Scientist: A charged glutamate sits amid the greasy side chains of one helix in this target, a GNAT family N-acetyltransferase from Rhodobacterales.

The target sequence is MVAECAMQAGRSPSIGVESPLDPEGRALIADSQAALLEVAAEEEIFSLGPEELAAPNAVFFVARMDGQPAGCVALVDMGRYGEVKRLFVRPAWRGRGIAEALMTAGESLALEIGLTEMRLESSTALAAAARLYRRMGYAECPAFGGYPVLPDSLFMARRLAGPV

The starting minibinder is SEEEKEKFFREIAKKILRKVKKAQIKNKKHIDVTRLIKLFREARNNDENSFEAFVKLVKELLK

Computed backbone of the complex, before any changes:
Amino acid sequence: MVAECAMQAGRSPSIGVESPLDPEGRALIADSQAALLEVAAEEEIFSLGPEELAAPNAVFFVARMDGQPAGCVALVDMGRYGEVKRLFVRPAWRGRGIAEALMTAGESLALEIGLTEMRLESSTALAAAARLYRRMGYAECPAFGGYPVLPDSLFMARRLAGPV
Amino acid sequence: SEEEKEKFFREIAKKILRKVKKAQIKNKKHIDVTRLIKLFREARNNDENSFEAFVKLVKELLK
């Protein structure tokens, strides 16, 4: 762990705002959808497609490693809170802190545009993601956003620190 | 009031993000969010004309 972390210290992701409608964005979203379909039925998946993520209230982030698209996340401005959608890291890039970096970028932008709370809808079947959210200070919350409550539903929220 | 200033910055921030998205359609494919966030933070700490100064800084980022 420690030696491996030191060896990879110079390989930080470049995180930027990109269009979900570009071919690389569409591919990331498709890979994310395929990964969810391995653990959930399609009707239990409430993630957004490329056109929905291009909406004015959504911001699509891509993490790049050596120019390669390694993962994504979207921030959706819901007025009273920011919603995290489409957090995904390609298998080859997992275990390098990229998901944390993507979440941090989304939270930082949410704070800059005046949002003080983040919310997300997930599943208890996604154990690694749930551990990440808890590690980042998210706690379970009541259902929101009109999402149905299913046996595996997991709703989480985090209050952000105010601007300095 | 501070509440009115925050609402003003929130509306400005939304407008700037729309400009970022429009630039991506035209050829700005990867816009470093860390630099954009840093510029937001620095602009918030400027004097009472921070909107105009902030807009100029963001225009340079998007060139």
């Amino acid at each position: 762990m420690v030696a491996e972390c030191a060896m990879q210290a110079g390989r930080s992701p470049s995180i930027g705002v990109e269009s979900p409608l570009d071919p690389e964005g569409r591919a990331l979203i498709a890979d994310s959808q395929a990964a969810l379909l391995e653990v959930a039925a399609e009707e239990e998946i409430f993630s957004l497609g490329p056109e929905e993520l291009a909406a004015p209230n959504a911001v699509f982030f891509v993490a790049r490693m050596d120019g390669q698209p390694a993962g994504c996340v979207a921030l959706v401005d819901m007025g009273r809170y920011g919603e995290v959608k489409r957090l995904f890291v390609r298998p080859a890039w997992r275990g390098r802190g990229i998901a944390e970096a993507l979440m941090t970028a989304g939270e930082s932008l949410a704070l800059e545009i005046g949002l003080t709370e983040m919310r997300l809808e997930s599943s208890t079947a996604l154990a690694a993601a749930a551990r990440l959210y808890r590690r980042m200070g998210y706690a379970e919350c009541p259902a929101f956003g009109g999402y149905p409550v299913l046996p595996d539903s997991l709703f989480m929220a985090r209050r952000l620190a105010g601007p300095v | 009031s501070e509440e009115e200033k925050e609402k003003f910055f929130r509306e400005i921030a939304k407008k700037i993000l729309r400009k970022v998205k429009k630039a991506q359609i035209k050829n700005k494919k990867h816009i470093d969010v860390t630099r954009l966030i840093k510029l937001f933070r620095e602009a918030r700490n400027n004097d009472e004309n921070s909107f105009e100064a902030f807009v100029k800084l963001v225009k340079e980022l998007l060139k």

Colleague: Every structure and effect here is a computed prediction, unconfirmed by experiment.

Scientist: Binder Arg44, on helix 2, forms a salt bridge with target Glu112 and hydrogen-bonds to its backbone. Does binding survive Arg44Val intact?

Colleague: No, it is predicted to weaken. Valine makes no lasting target contact, probably because it lacks both reach and charge.

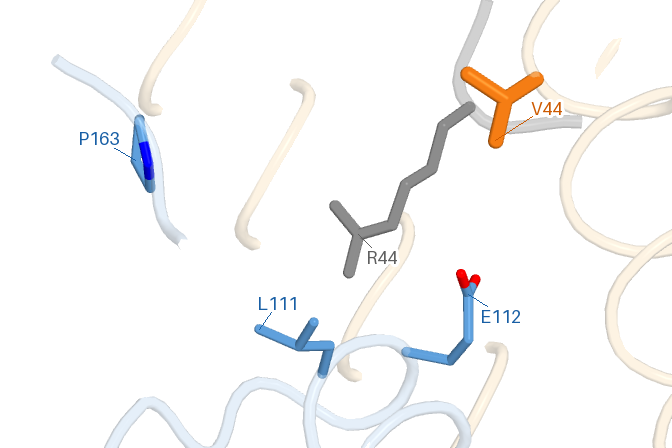
Arg44Val near target Glu112, with the old side chain gray, the new one orange and target residues blue. These views use one predicted model apiece and draw its polar contacts as dashes; only those that persist from model to model count as bonds in the text.

Scientist: Would replacing that same Glu112 partner through Arg44Ser improve, impair or maintain binding?

Colleague: It likely impairs it severely. No reliable pose emerges, suggesting that a short polar group cannot replace the salt bridge either.

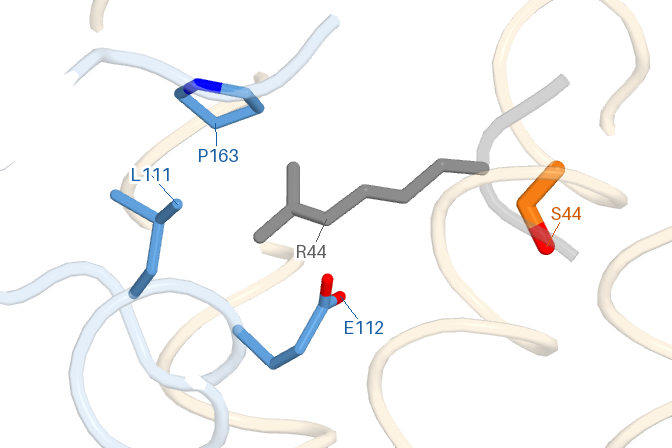
Arg44Ser, overlaid on the earlier pose, near target Glu112.

Scientist: Binder loop residue Lys29 grazes target Val17, Glu18, Ser19 and Asp22. How does Lys29Ser stack up against the parent sequence?

Colleague: Roughly level in predicted binding, so it isn't kept. Serine skims only Val17 and Glu18; the lysine apparently adds little.

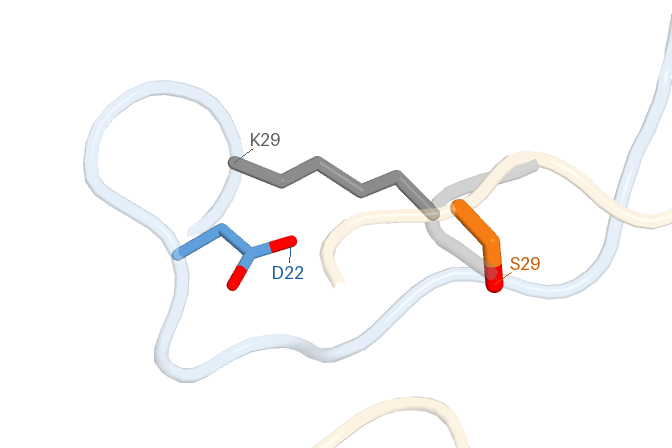
Lys29Ser near target Asp22.

Scientist: Next door, His30 hydrogen-bonds to target Ser14 and Glu18 and lies against Ile15, Gly16 and Arg64. Is binding better with His30Leu?

Colleague: No, it is predicted to be far worse, with no dependable pose. Leucine presumably fails because its side chain cannot hydrogen-bond.

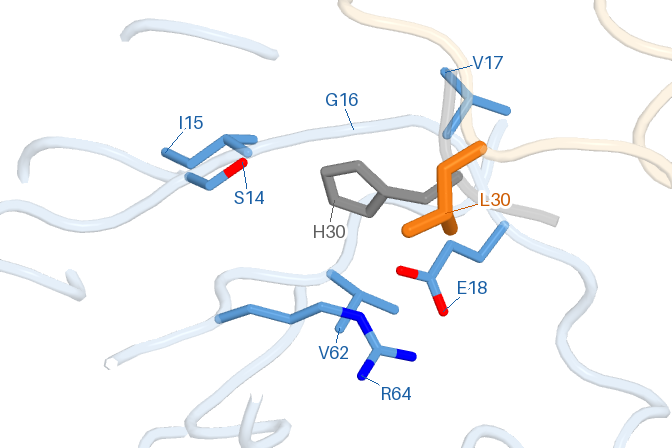
His30Leu with target Ser14, Glu18 and Arg64.

Scientist: Suppose I introduce Phe40Trp on helix 2, where the phenylalanine rests on target Glu112. What happens?

Colleague: Predicted binding decreases. Tryptophan keeps that contact and adds a hydrogen bond to Glu112, so the contacts don't explain the loss.

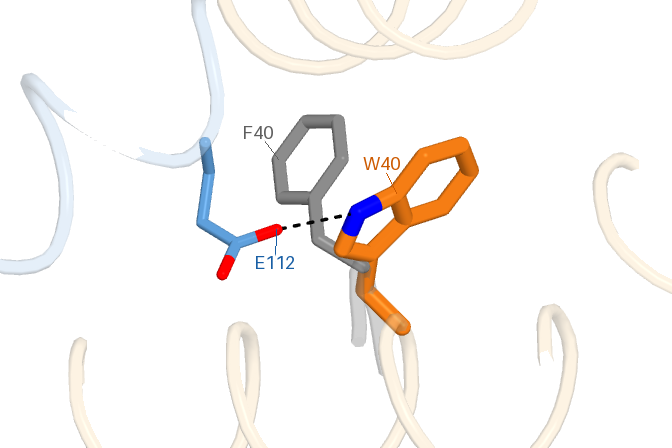
Phe40Trp beside target Glu112.

Scientist: Val20, on binder helix 1, leans on target Val17. Is Val20Thr expected to increase affinity?

Colleague: No, a decrease is expected. Threonine holds no stable contact, and binder Arg41 stops packing against Glu112. A hydroxyl probably suits this nonpolar spot poorly.

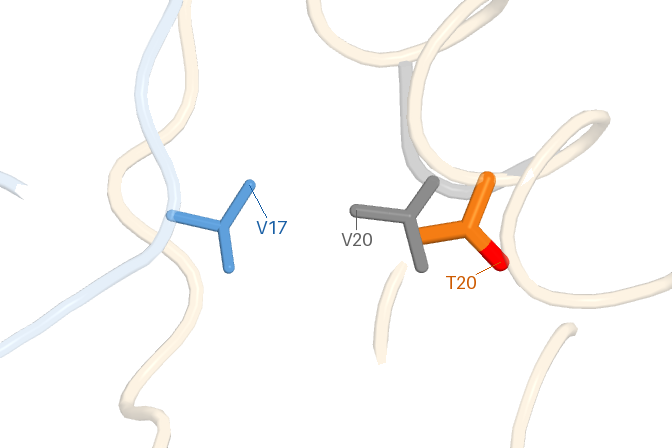
Val20Thr beside target Val17.

Scientist: Asp32, in the binder loop, just brushes target Ile15 and Gly16. Does binding withstand Asp32Asn?

Colleague: Yes, it is predicted to stay intact, with no gain to keep. Asparagine also skims Ser14, and the charge seems dispensable.

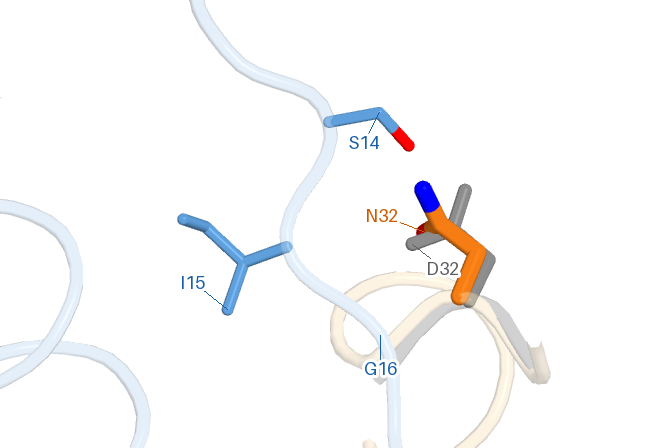
Asp32Asn near target Ser14, Ile15 and Gly16.

Scientist: Loop residue Ile31 makes a backbone-to-backbone hydrogen bond with target Val17. What is your estimate for Ile31Lys?

Colleague: It likely impairs binding badly, leaving no credible pose. Lysine has the same backbone, so perhaps the branched, nonpolar side chain holds the loop in position.

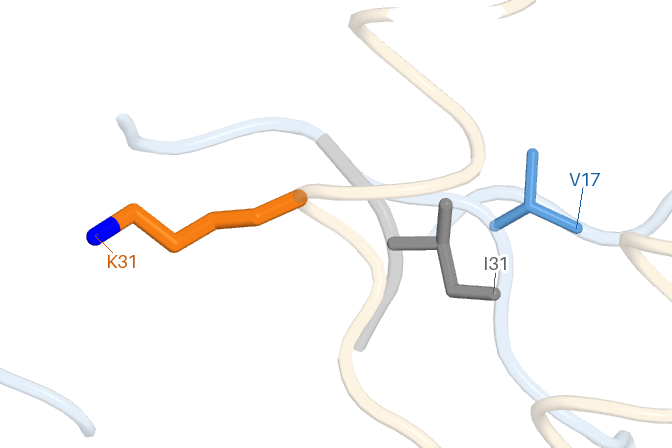
Ile31Lys, overlaid on the earlier pose, near target Val17.

Scientist: Thr34, on helix 2, hardly reaches target Ile15. How does Thr34Val compare with the parent sequence?

Colleague: About level in the predictions, and not carried forward. Valine settles against Ile15 while binder Val33 loses that packing, perhaps an even trade.

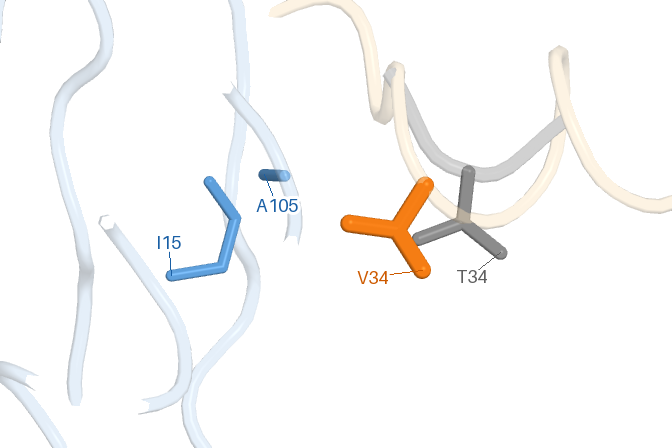
Thr34Val near target Ile15 and Ala105.

Scientist: Gln24, on helix 1, touches target Val17 and Glu18 and hydrogen-bonds to the Val17 backbone. Does Gln24Ala bind better?

Colleague: Yes, better by prediction, and this mutant becomes the parent sequence. Alanine loses the hydrogen bond but touches both residues, while binder Ile25 gains packing with target Ser19, and Lys21 with Ala58. The smaller side chain may let the helix sit closer.

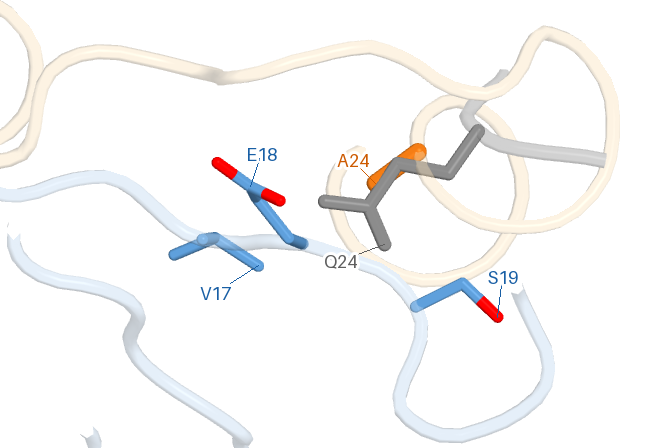
Gln24Ala with target Val17, Glu18 and Ser19.

Scientist: Arg10, early in helix 1, now lies against target Ile113 and Gly114. What if I introduce Arg10Asn?

Colleague: Predicted binding stays put, and so does the parent sequence. Asparagine covers the same residues, so the charge appears unnecessary.

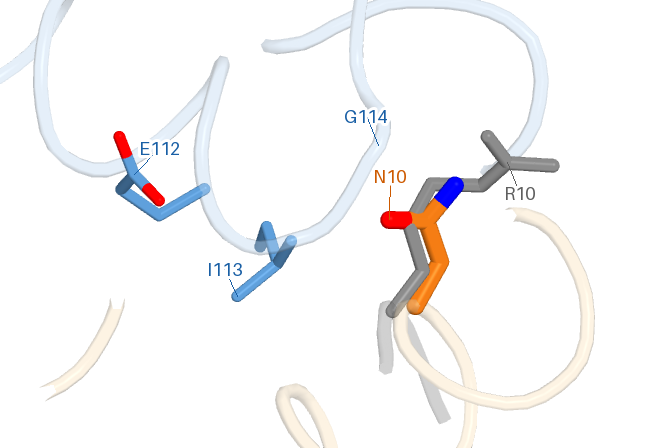
Arg10Asn near target Ile113 and Gly114.

Scientist: Lys21, on helix 1, hydrogen-bonds to the backbone of target Ala55, Pro56 and Ala58 and contacts Val59. Should Lys21Ala increase affinity?

Colleague: Yes, an increase is expected, and it joins Gln24Ala in the parent sequence. Alanine only grazes the target, but binder Ile25 now meets Pro20 and Ala54, and Val33 replaces Leu17 against target Leu109. Removing the long lysine may allow packing worth more than its hydrogen bonds.

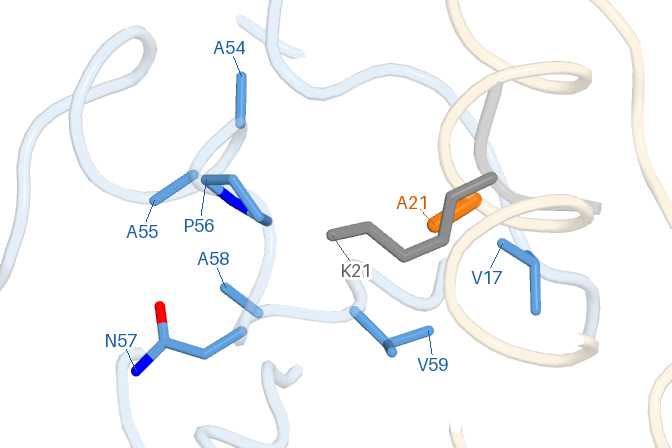
Lys21Ala near target Ala55, Pro56, Ala58 and Val59.

Scientist: In this parent sequence, Arg10 still rests on target Ile113 and Gly114. Does binding survive Arg10Asn here?

Colleague: Yes, intact in the prediction, with the same contacts. Arginine's length again seems unimportant, and the edit isn't adopted.

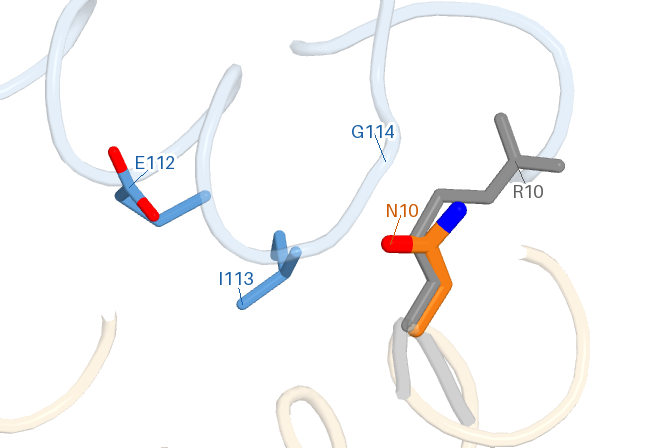
Arg10Asn in the updated binder, near target Ile113 and Gly114.

Scientist: Ala13, on helix 1, sits against target Ile113. Would Ala13Trp help, hurt or do neither?

Colleague: It likely hurts binding greatly. Tryptophan spreads over Leu109, Glu112 and Ile113, but binder Lys14 loses its salt bridge to Asp77, and Val33 leaves Ala105 and Leu109. The bulky ring probably wedges the partners apart.

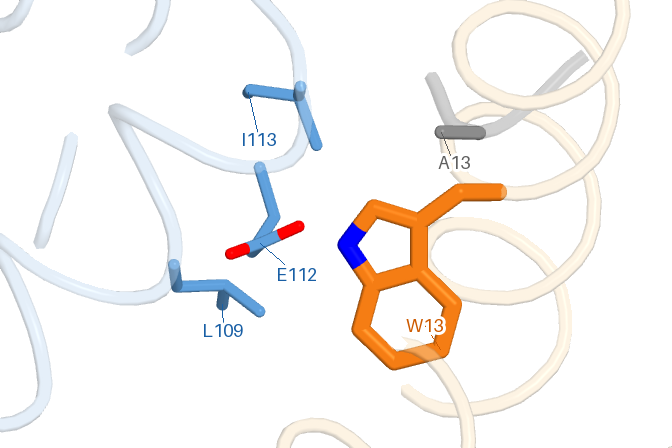
Ala13Trp with target Leu109, Glu112 and Ile113.

Scientist: Besides pairing with target Asp77, that Lys14 touches Ile113. How does Lys14Arg stack up?

Colleague: Roughly level in modelled binding, so lysine stays. Arginine gives up Ile113 but keeps the salt bridge, suggesting either positive residue serves.

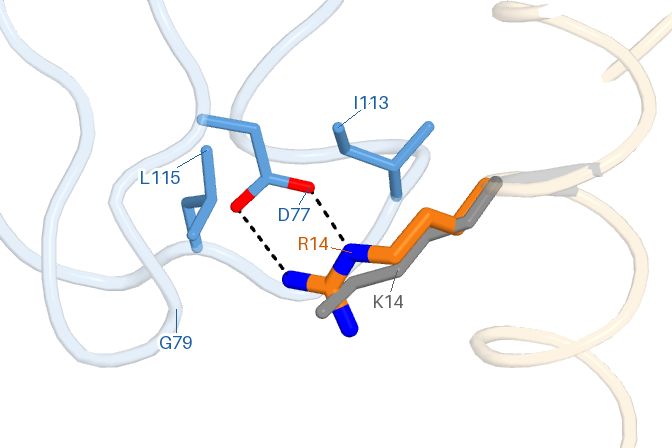
Lys14Arg with target Asp77 and Ile113.

Scientist: Binder Leu17, on helix 1, nestles against target Val59 and Ile113. Is binding better with Leu17Val?

Colleague: No, it is predicted to be about the same, so leucine stays. Valine swaps Val59 for Leu109, which binder Val33 relinquishes. This hydrophobic patch seems to accept either size.

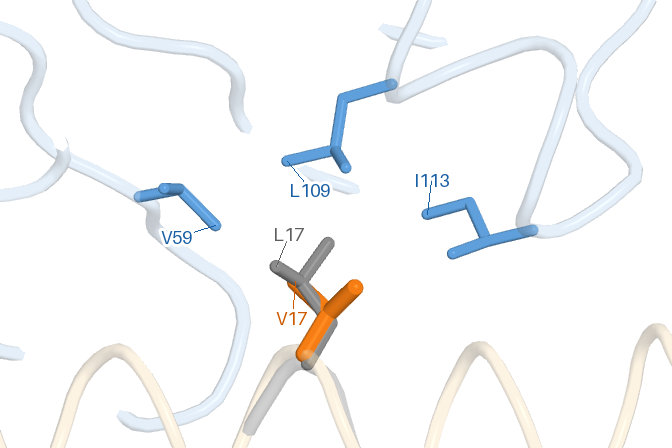
Leu17Val among target Val59, Leu109 and Ile113.

Scientist: Suppose I introduce Arg10Tyr, where arginine meets target Ile113 and Gly114. What happens?

Colleague: Computed binding holds steady, and the edit isn't kept. Tyrosine adds contact with Glu112, while binder Arg44 loses its hydrogen bond to that backbone. Position 10 looks permissive.

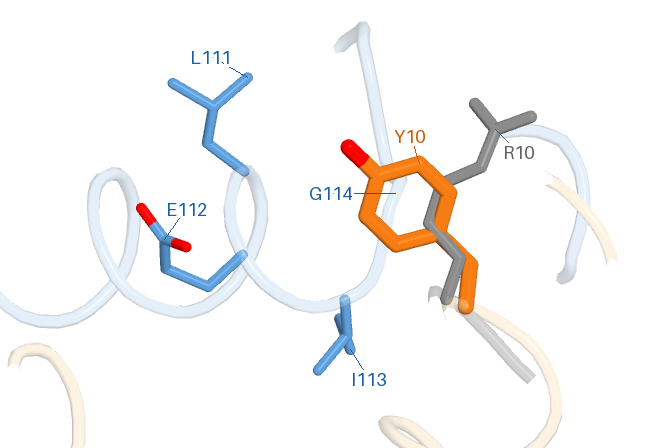
Arg10Tyr near target Glu112, Ile113 and Gly114.

Scientist: Binder Ala24 lies against target Val17 and Glu18. Is Ala24Asn expected to raise affinity?

Colleague: No, a large decrease is expected. Asparagine restores the hydrogen bond to the Val17 backbone, but binder Val20 loses Val17, and Ile25 loses Ser19 and Pro20. Like glutamine, it probably obstructs close packing.

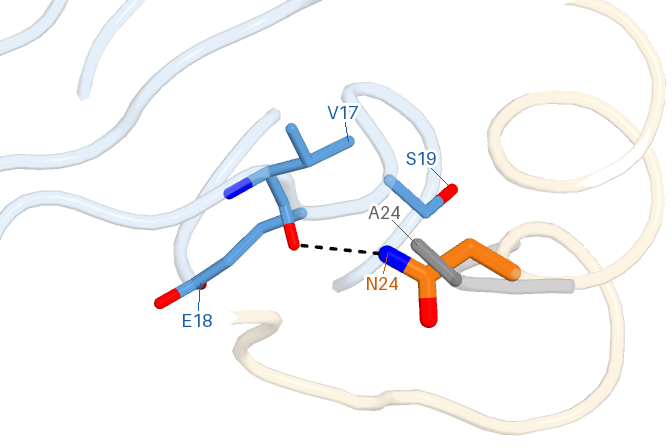
Ala24Asn with target Val17, Glu18 and Ser19.

Scientist: Which design is best overall?

Colleague: The one carrying Gln24Ala and Lys21Ala, predicted to bind far better than the start, with a confidently modelled interface.

Its sequence is SEEEKEKFFREIAKKILRKVAKAAIKNKKHIDVTRLIKLFREARNNDENSFEAFVKLVKELLK

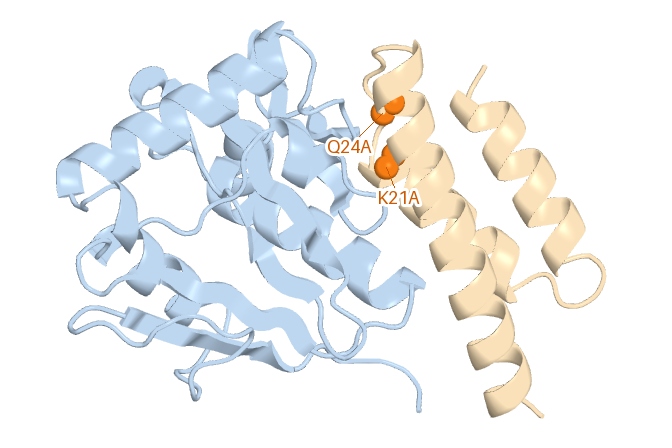
The final complex, with the target pale blue, the binder pale orange and the changed side chains as orange spheres.

Scientist: So what does this target want from a binder?

Colleague: The predictions favor arginine at 44 for target Glu112, histidine at 30 for Ser14 and Glu18, and nonpolar Val20 and Ile31 near target Val17. The backbones of binder Ile31 and Val33 pair with the target strand. Lysine or arginine at 14 meets Asp77, and leucine or valine at 17 covers Ile113. Alanine is favored at 13, 21 and 24, apparently letting helix 1 lie close, while positions 10, 29, 32 and 34 tolerate the edits tried.

They disfavor tryptophan at 13 or 40, polar replacements at 20 or 31, amides at 24, leucine at 30 and short side chains at 44. An extra hydrogen bond seems a poor bargain here when it costs packing.